Biochemist: The target is large ribosomal subunit protein uL29: MTILHPSEIRDMTPAEREAELEELETELLNSKAVQAAGGAPEDPGRIKEIRRAIARIKTIQREEGDLE

The starting antibody Fv, with its heavy (H:) and light (L:) chains each numbered sequentially, is: VH: QVQLQQSGDDLVKPGASVKLSCKASGYDFIYYAMDWIKQRPGQGLEWIGRIDPEDRTTYYNEIFKGKATLTVDISSSTAYIQLSSLSSEDSAVYFCARSLKRRFRMQYWGQGTSVTVSS VL: DIQMTQSPASLSASVGETVTITCRTSGDVGKLLAWYQQKQGKSPQLLVYNTKYLRDGVPSRFSGSGSVTQYTLKISSLQPEDFGNYYCQHSLESPATFGGGTKVEIK

Structure prediction before any mutation:
């Protein structure tokens, strides 16, 4: 399941993209912390989709010039 | 420009059903969820549920299961709420709102439809 | 379900004053907390999302903060156009829930 479609991300403002990126990076960090502590791993498919969404946001931030 | 145009206000009798519409424009309808929110006169906001137009997956607030039915017509970019077995407690303004599918952030709102249930 | 407790239920303040509205959640919402403004007879409008991010066009006198289960909306230098009702809402999961609202009256 796609967490965020590219069209959704392109419709966002720079601030909205940053908010989504912060949220997803926090979610990924929390998943890694649970795994490192010996807890049950998150669904591997979800972790992969989070990483894909982060990459899409960063690509679109670069294309749109959010960080100039 | 995102716009959500809701159907006109209704006066209905107890025990009847009503179907309200919300026509979306200015964005790709299938990429966003459509949420419905109830506001009774002088009261706060109550989330009814949402529908994903892409696959028609629905989520309902438990208190509205059996009361509200959410549907869409993708070809006309229109979302619907049907309210059944109407009573005075159903008299309210009903809003549609566009949200991201992953989160329940109501970024764009329709103008609201007032439903009045009178004997 | 995550319950939202909003305070105060109403307040009165003069133009130029600073006011604060508090929202407590019954569980951790991961900073996925939004604030809406609703003026009399109008639809709600999103002001703040994910605790602290202002929607485009919202004046900088609005600010949001908080974490875990306690969140605030601050309106600095209150203006006549700021009167109305304010609602917090978690955007985390189904069911989405709103606070009971805060009526802000100017004067």
């Amino acid at each position: 399941m796609t967490i965020l479609h590219p069209s959704e991300i392109r419709d966002m403002t720079p601030a909205e993209r940053e908010a989504e990126l912060e949220e997803l990076e926090t979610e990924l960090l929390n998943s890694k912390a649970v795994q490192a502590a010996g807890g049950a791993p998150e669904d591997p498919g979800r972790i992969k989709e989070i990483r894909r969404a982060i990459a899409r946001i960063k690509t679109i931030q670069r294309e749109e010039g959010d960080l100039e | 420009q995102v716009q959500l145009q809701q159907s006109g206000d209704d006066l209905v009798k107890p025990g009847a059903s009503v179907k309200l519409s919300c026509k979306a424009s200015g964005y790709d309808f299938i990429y966003y969820a459509m949420d419905w929110i109830k506001q009774r006169p002088g009261q706060g906001l109550e989330w009814i549920g949402r529908i994903d137009p892409e696959d028609r997956t629905t989520y309902y607030n438990e208190i509205f299961k059996g009361k509200a039915t959410l549907t869409v017509d993708i070809s006309s970019s229109t979302a619907y709420i049907q309210l059944s077995s109407l009573s005075s407690e159903d008299s309210a303004v009903y809003f549609c709102a566009r949200s991201l599918k992953r989160r329940f952030r109501m970024q764009y709102w329709g103008q609201g439809t007032s439903v009045t249930v009178s004997s | 379900d995550i319950q939202m407790t909003q305070s105060p239920a109403s307040l009165s303040a003069s133009v130029g004053e600073t006011v604060t509205i508090t929202c407590r959640t019954s569980g951790d919402v991961g900073k996925l907390l939004a604030w809406y403004q609703q003026k009399q007879g109008k639809s709600p409008q999103l002001l703040v999302y994910n605790t602290k991010y202002l929607r485009d066009g919202v004046p900088s006198r609005f600010s949001g903060s908080g974490s875990v289960t306690q969140y605030t909306l601050k309106i600095s230098s209150l203006q006549p156009e700021d009167f109305g009702n304010y609602y917090c809402q978690h955007s985390l999961e189904s069911p989405a829930t709103f606070g009971g609202g805060t009526k802000v009256e100017i004067k």

Structural biologist: Every structure and outcome here is a model's prediction, not a measurement.

Biochemist: The first step combines H:Tyr31 to Ala, L:Leu32 to Ile and L:Asp56 to Asn. How does predicted binding stack up against the starting baseline?

Structural biologist: Far behind. Originally H:Tyr31 rests against the target's His5 and Ser7, L:Leu32 meets Glu23, and L:Asp56 grazes Thr13. The variant cannot be placed reliably, and no single mutation can be blamed.

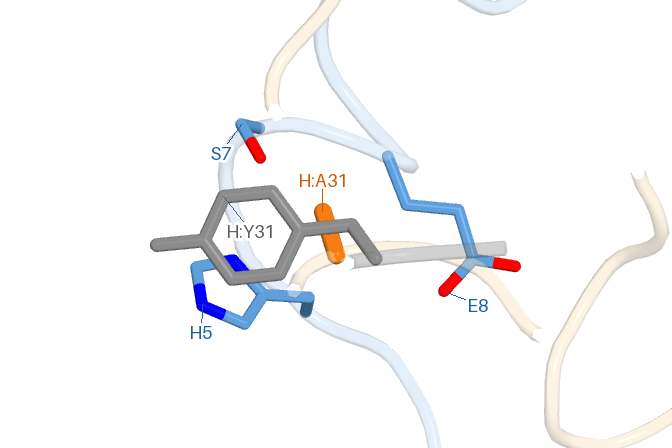
H:Tyr31 to Ala near His5, Ser7 and Glu8, with the old side chain gray, the new one orange and target residues blue. These views use one predicted model apiece and draw its polar contacts as dashes; some don't hold up in repeat predictions, and the text doesn't count them.

Biochemist: Could L:Tyr49 to Arg boost binding?

Structural biologist: No, it likely reduces it sharply. This framework tyrosine lies against the target's Glu16 and Ala19 and hydrogen-bonds to the Glu16 backbone. Arginine yields no trustworthy complex, suggesting that positive charge cannot replace the ring's fit, even beside a glutamate.

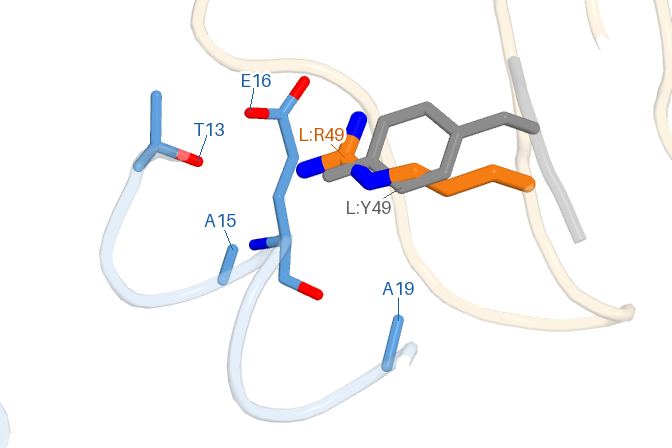
L:Tyr49 to Arg beside the target's Glu16 and Ala19.

Biochemist: With H:Arg56 to Gly, H:Leu100 to Glu and H:Arg105 to Leu, is modelled binding tighter?

Structural biologist: No, much looser, with no dependable pose. H:Arg56 has no lasting contact, but H:Leu100 touches the target's Met12 and H:Arg105 forms a salt bridge with Glu20. Removing positive charge while adding negative charge plausibly suits this acidic surface poorly.

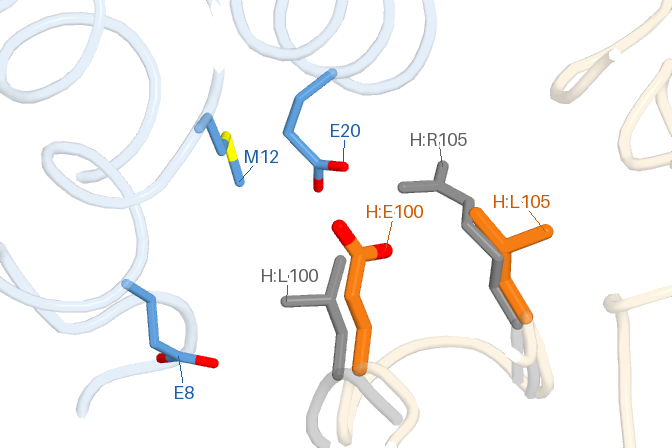
H:Leu100 to Glu and H:Arg105 to Leu near the target's Glu8, Met12 and Glu20.

Biochemist: Would you keep or drop H:Arg102 to Asn with H:Arg105 to His and L:Tyr53 to Phe?

Structural biologist: Drop them; predicted binding suffers badly. In CDR-H3, H:Arg102 lies along the target's Ile3, Leu4 and Leu24 and pairs with Glu20, Glu23 and Glu27. H:Arg105 also pairs with Glu20, and L:Tyr53 hydrogen-bonds to Glu22. The variant's placement is uncertain, perhaps because so much polar bonding goes at once.

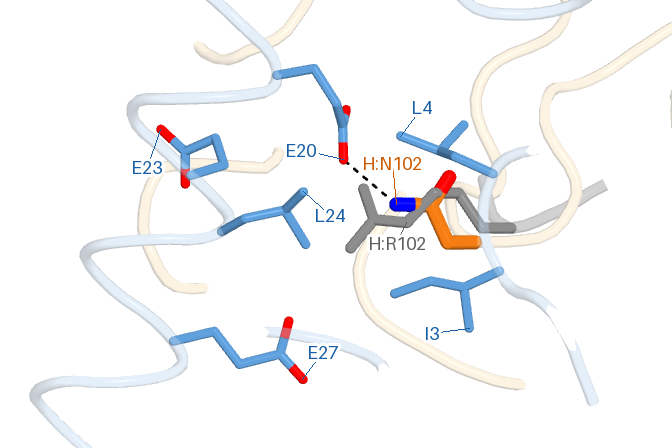
H:Arg102 to Asn among the target's Ile3, Leu4, Glu20, Glu23, Leu24 and Glu27.

Biochemist: Gain, loss or no change from H:Tyr31 to Thr?

Structural biologist: A predicted gain, and this becomes the baseline. The smaller CDR-H1 residue leaves the target's His5 and Ser7 for Glu8. Meanwhile H:Tyr32 loses Glu8 and H:Arg102 loses Glu27, so the contacts don't readily explain the improvement.

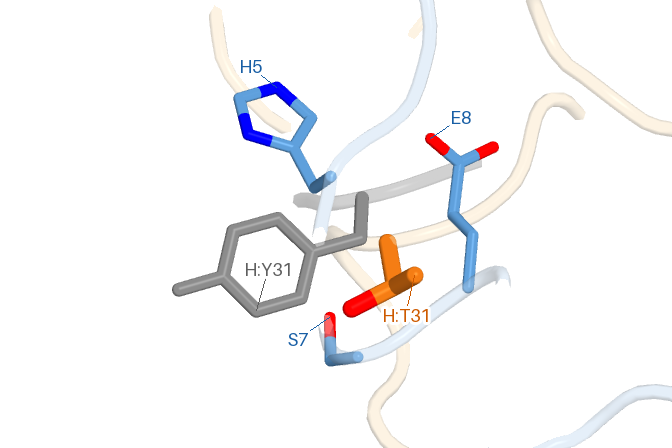
H:Tyr31 to Thr near the target's His5, Ser7 and Glu8.

Biochemist: Would H:Thr31 to Tyr, H:Leu100 to Ile and L:Glu93 to Tyr make binding weaker or stronger?

Structural biologist: Probably neither, so the baseline stays. H:Tyr31 returns to the target's His5 and Ser7. H:Leu100 only skims Glu8, Met12 and Glu20, and isoleucine skims just Glu20. Neither residue at L:93 engages the target steadily.

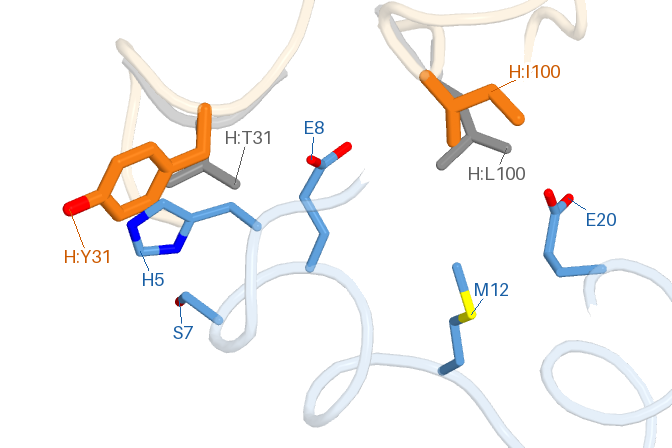
H:Thr31 to Tyr and H:Leu100 to Ile near the target's His5, Ser7, Glu8, Met12 and Glu20.

Biochemist: How does H:Arg102 to Tyr compare with the baseline?

Structural biologist: Far behind in predicted binding. Tyrosine keeps the target's Ile3 and Leu4 and hydrogen-bonds to Arg46, relieving a close approach of like charges. But it gives up Leu24 and the salt bridges to Glu20 and Glu23. H:Arg103 shifts from Glu23 to Glu20, which L:Asn50 also picks up. Arginine's reach and charge apparently outweigh the repulsion.

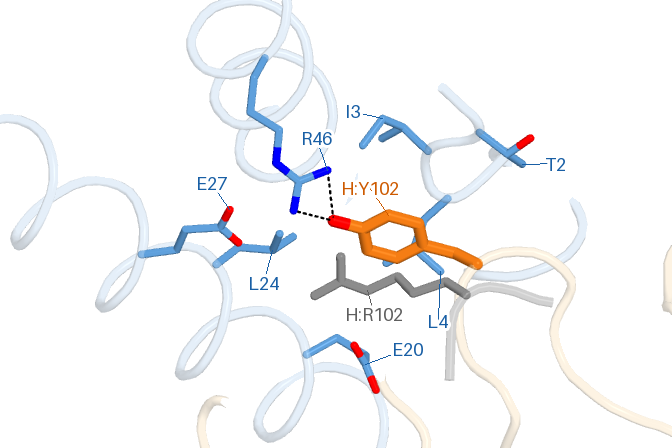
H:Arg102 to Tyr among the target's Ile3, Leu4, Glu20, Leu24 and Arg46.

Biochemist: Could H:Thr31 to His, H:Tyr32 to Ile and H:Leu100 to Phe boost binding?

Structural biologist: Yes, they likely do, and all three enter the baseline. H:His31 trades the target's Glu8 for hydrogen bonds to His5 and Ser7. H:Ile32 leans on Asp11, where tyrosine made a hydrogen bond. H:Phe100 settles against Glu8, Asp11 and Met12, perhaps filling space leucine left open.

Elsewhere, H:Arg98 pairs with Asp11, the H:Lys101 backbone bonds to Glu8, and H:Arg102 regains Glu27, though H:Arg105 loses Glu20. The credit belongs to the combination.

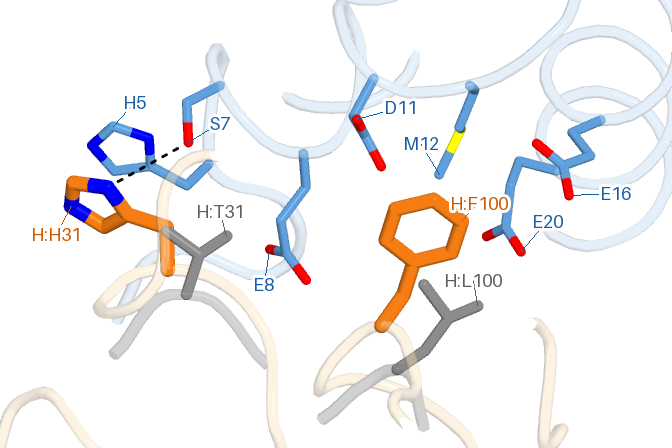
H:Leu100 to Phe and H:Thr31 to His near the target's His5, Ser7, Glu8, Asp11 and Met12.

Biochemist: Does L:Tyr49 to Asp give tighter modelled binding?

Structural biologist: No, much looser. Aspartate hardly reaches the target's Glu16 and Ala19, loses the backbone hydrogen bond, and brings negative charge near a glutamate. Other contacts reshuffle, with H:Arg102 leaving Ile3. Since arginine also fares badly here, tyrosine's shape and hydroxyl seem to be what count.

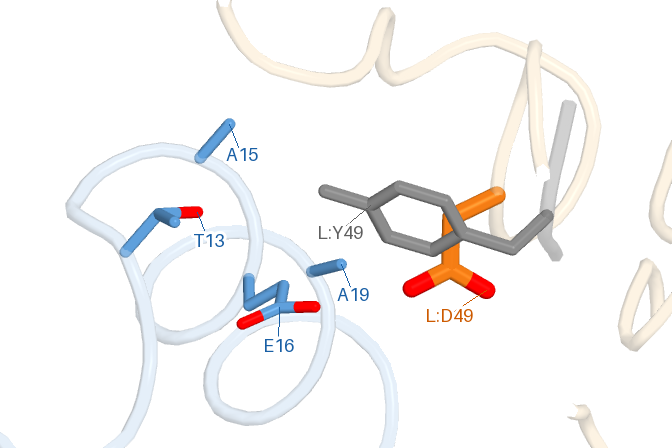
L:Tyr49 to Asp beside the target's Glu16 and Ala19.

Biochemist: Keep or drop H:Tyr27 to Ala?

Structural biologist: Drop it; predicted binding suffers. Both residues merely brush the target's Asp11, so direct contact doesn't explain it. H:His31 loses its hydrogen bond to His5 and H:Arg105 its bridge to Glu16, although H:Arg103 nestles against Glu23. The tyrosine may support the CDR-H1 loop.

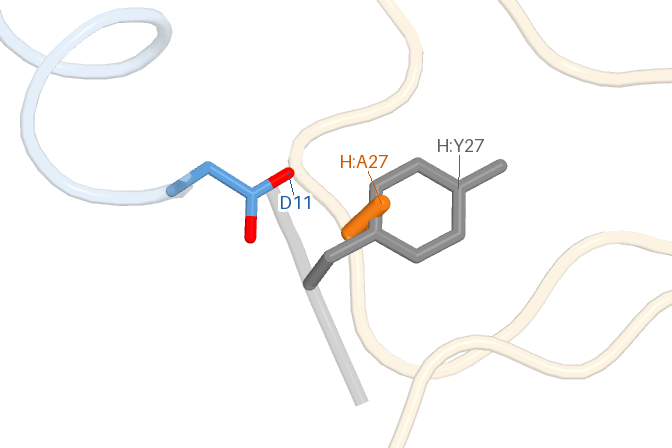
H:Tyr27 to Ala near the target's Asp11.

Biochemist: Gain, loss or no change from H:Arg103 to Gln, H:Gln107 to Phe and L:Leu32 to Pro?

Structural biologist: A large predicted loss. At the target's Glu23, the H:103 salt bridge becomes a neutral hydrogen bond, and proline retains little of leucine's contact. H:Phe107 touches Glu16 but cannot hydrogen-bond as glutamine does, and H:Phe100 loses Asp11. Any of these could contribute.

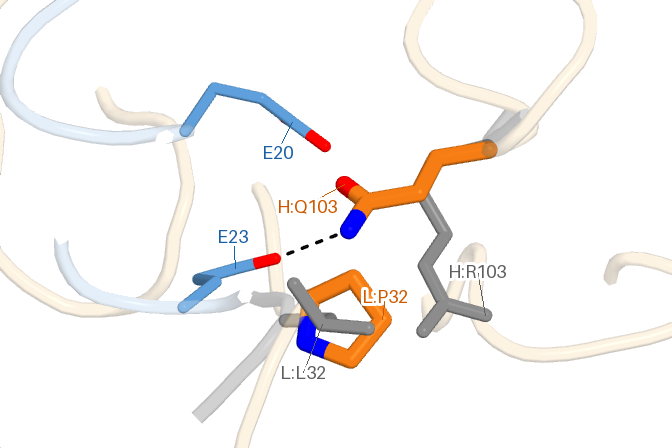
H:Arg103 to Gln and L:Leu32 to Pro near the target's Glu20 and Glu23.

Biochemist: Weaker or stronger with H:Tyr27 to Arg, H:Arg98 to Tyr and H:Arg102 to Lys?

Structural biologist: Far weaker, most likely, and no credible arrangement emerges. H:Tyr27, at the fringe of the target's Asp11, is replaced, and tyrosine cannot maintain H:Arg98's salt bridge to that aspartate. Lysine keeps H:102 positive but lacks the broad guanidinium group that spans Glu20, Glu23 and Glu27. Their separate effects are unknown.

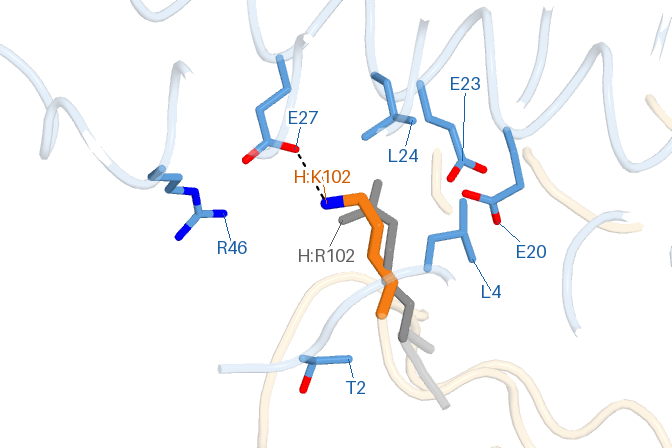
H:Arg102 to Lys among the target's Leu4, Glu20, Glu23, Leu24 and Glu27.

Biochemist: Where do H:Arg102 to Asn, H:Arg103 to Thr and L:Tyr53 to Phe stand against the baseline?

Structural biologist: Far behind, by prediction. H:Asn102 retains only the target's Leu4 and a hydrogen bond to Glu20. H:Thr103 gives up the Glu23 salt bridge and just grazes Glu20. L:Phe53 still covers Ala19 and Glu22, but loses Glu18 and the hydrogen bond to Glu22. Short, neutral residues seem poor partners for this acidic helix.

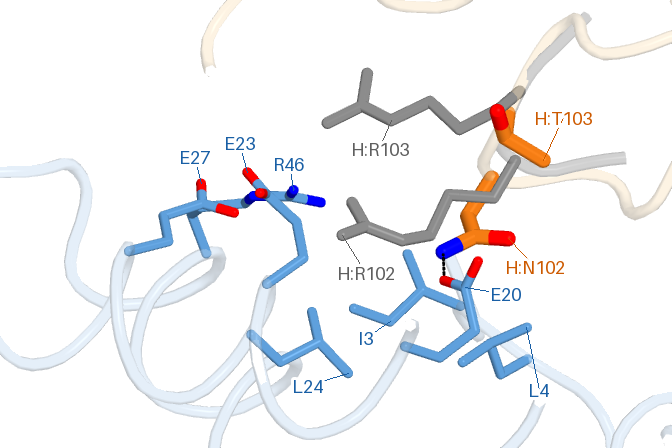
H:Arg102 to Asn and H:Arg103 to Thr near the target's Leu4, Glu20, Glu23 and Glu27.

Biochemist: Could H:Ile32 to Val boost binding?

Structural biologist: No, it likely reduces it. Isoleucine rests on the target's Asp11, whereas valine, one carbon smaller, only skims Glu8. H:Arg105 also switches from Glu16 to Glu20. The extra reach probably matters.

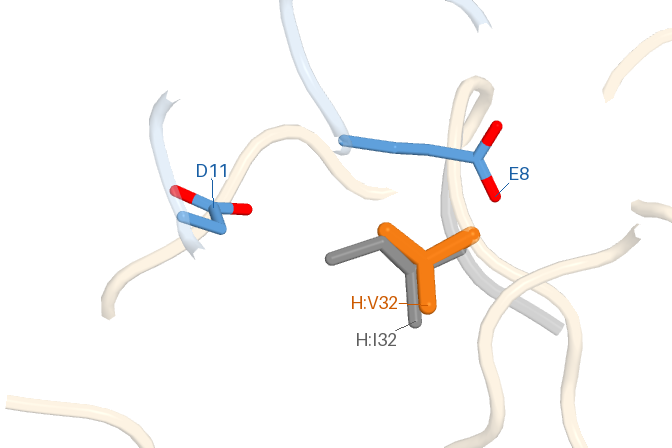
H:Ile32 to Val near the target's Glu8 and Asp11.

Biochemist: Is modelled binding tighter with H:His31 to Lys, H:Arg98 to Pro and L:Tyr53 to Trp?

Structural biologist: No, far looser, and the pose is unresolved. The mutations replace the partners of the target's His5 and Ser7, of Asp11, and of Glu18, Ala19 and Glu22. Proline might distort CDR-H3 and tryptophan might crowd the helix, but neither is tested alone.

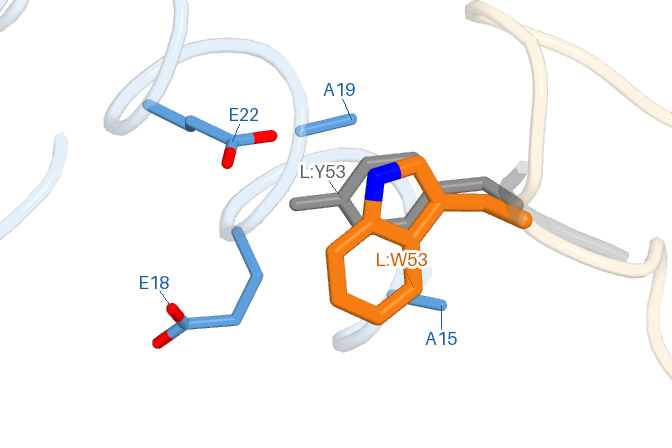
L:Tyr53 to Trp, laid onto the baseline's pose, near the target's Glu18, Ala19 and Glu22.

Biochemist: Which design comes out best overall?

Structural biologist: The one carrying H:His31, H:Ile32 and H:Phe100. It is predicted to bind far better than the start, with moderate confidence in the interface. Its sequence is: VH: QVQLQQSGDDLVKPGASVKLSCKASGYDFIHIAMDWIKQRPGQGLEWIGRIDPEDRTTYYNEIFKGKATLTVDISSSTAYIQLSSLSSEDSAVYFCARSFKRRFRMQYWGQGTSVTVSS VL: DIQMTQSPASLSASVGETVTITCRTSGDVGKLLAWYQQKQGKSPQLLVYNTKYLRDGVPSRFSGSGSVTQYTLKISSLQPEDFGNYYCQHSLESPATFGGGTKVEIK

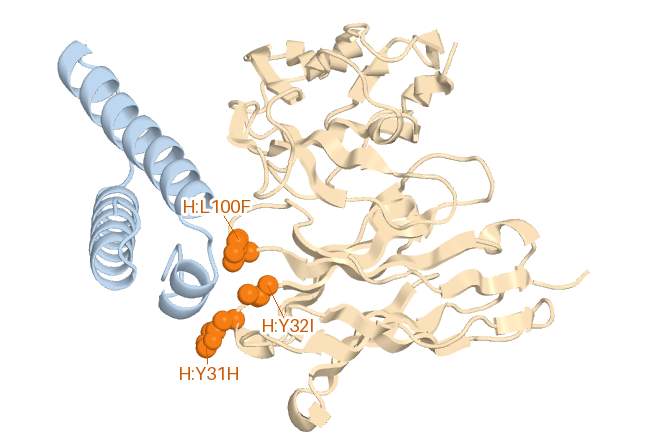
The whole final complex, with the target pale blue, the binder pale orange and side chains that differ from the start as orange spheres.

Biochemist: So what does this target want from a binder?

Structural biologist: The predictions favor long, positive side chains in CDR-H3, above all H:Arg102, which joins the target's hydrophobic Ile3, Leu4 and Leu24 to Glu20, Glu23 and Glu27. H:Arg98, H:Arg103 and H:Arg105 add salt bridges to Asp11, Glu23 and Glu16, though none is tested alone.

They also favor tyrosines along the helix: L:Tyr49 over Glu16 and Ala19 and, less certainly, L:Tyr53 bonding to Glu22. Near the target's N-terminus, the preferred combination is a hydrogen-bonding H:His31, an H:Ile32 that reaches Asp11, and an aromatic H:Phe100 against Glu8, Asp11 and Met12.

They argue against stripping arginines from CDR-H3, putting either charge at L:49, or shrinking H:Ile32 or H:Tyr27, even though that tyrosine scarcely meets the target.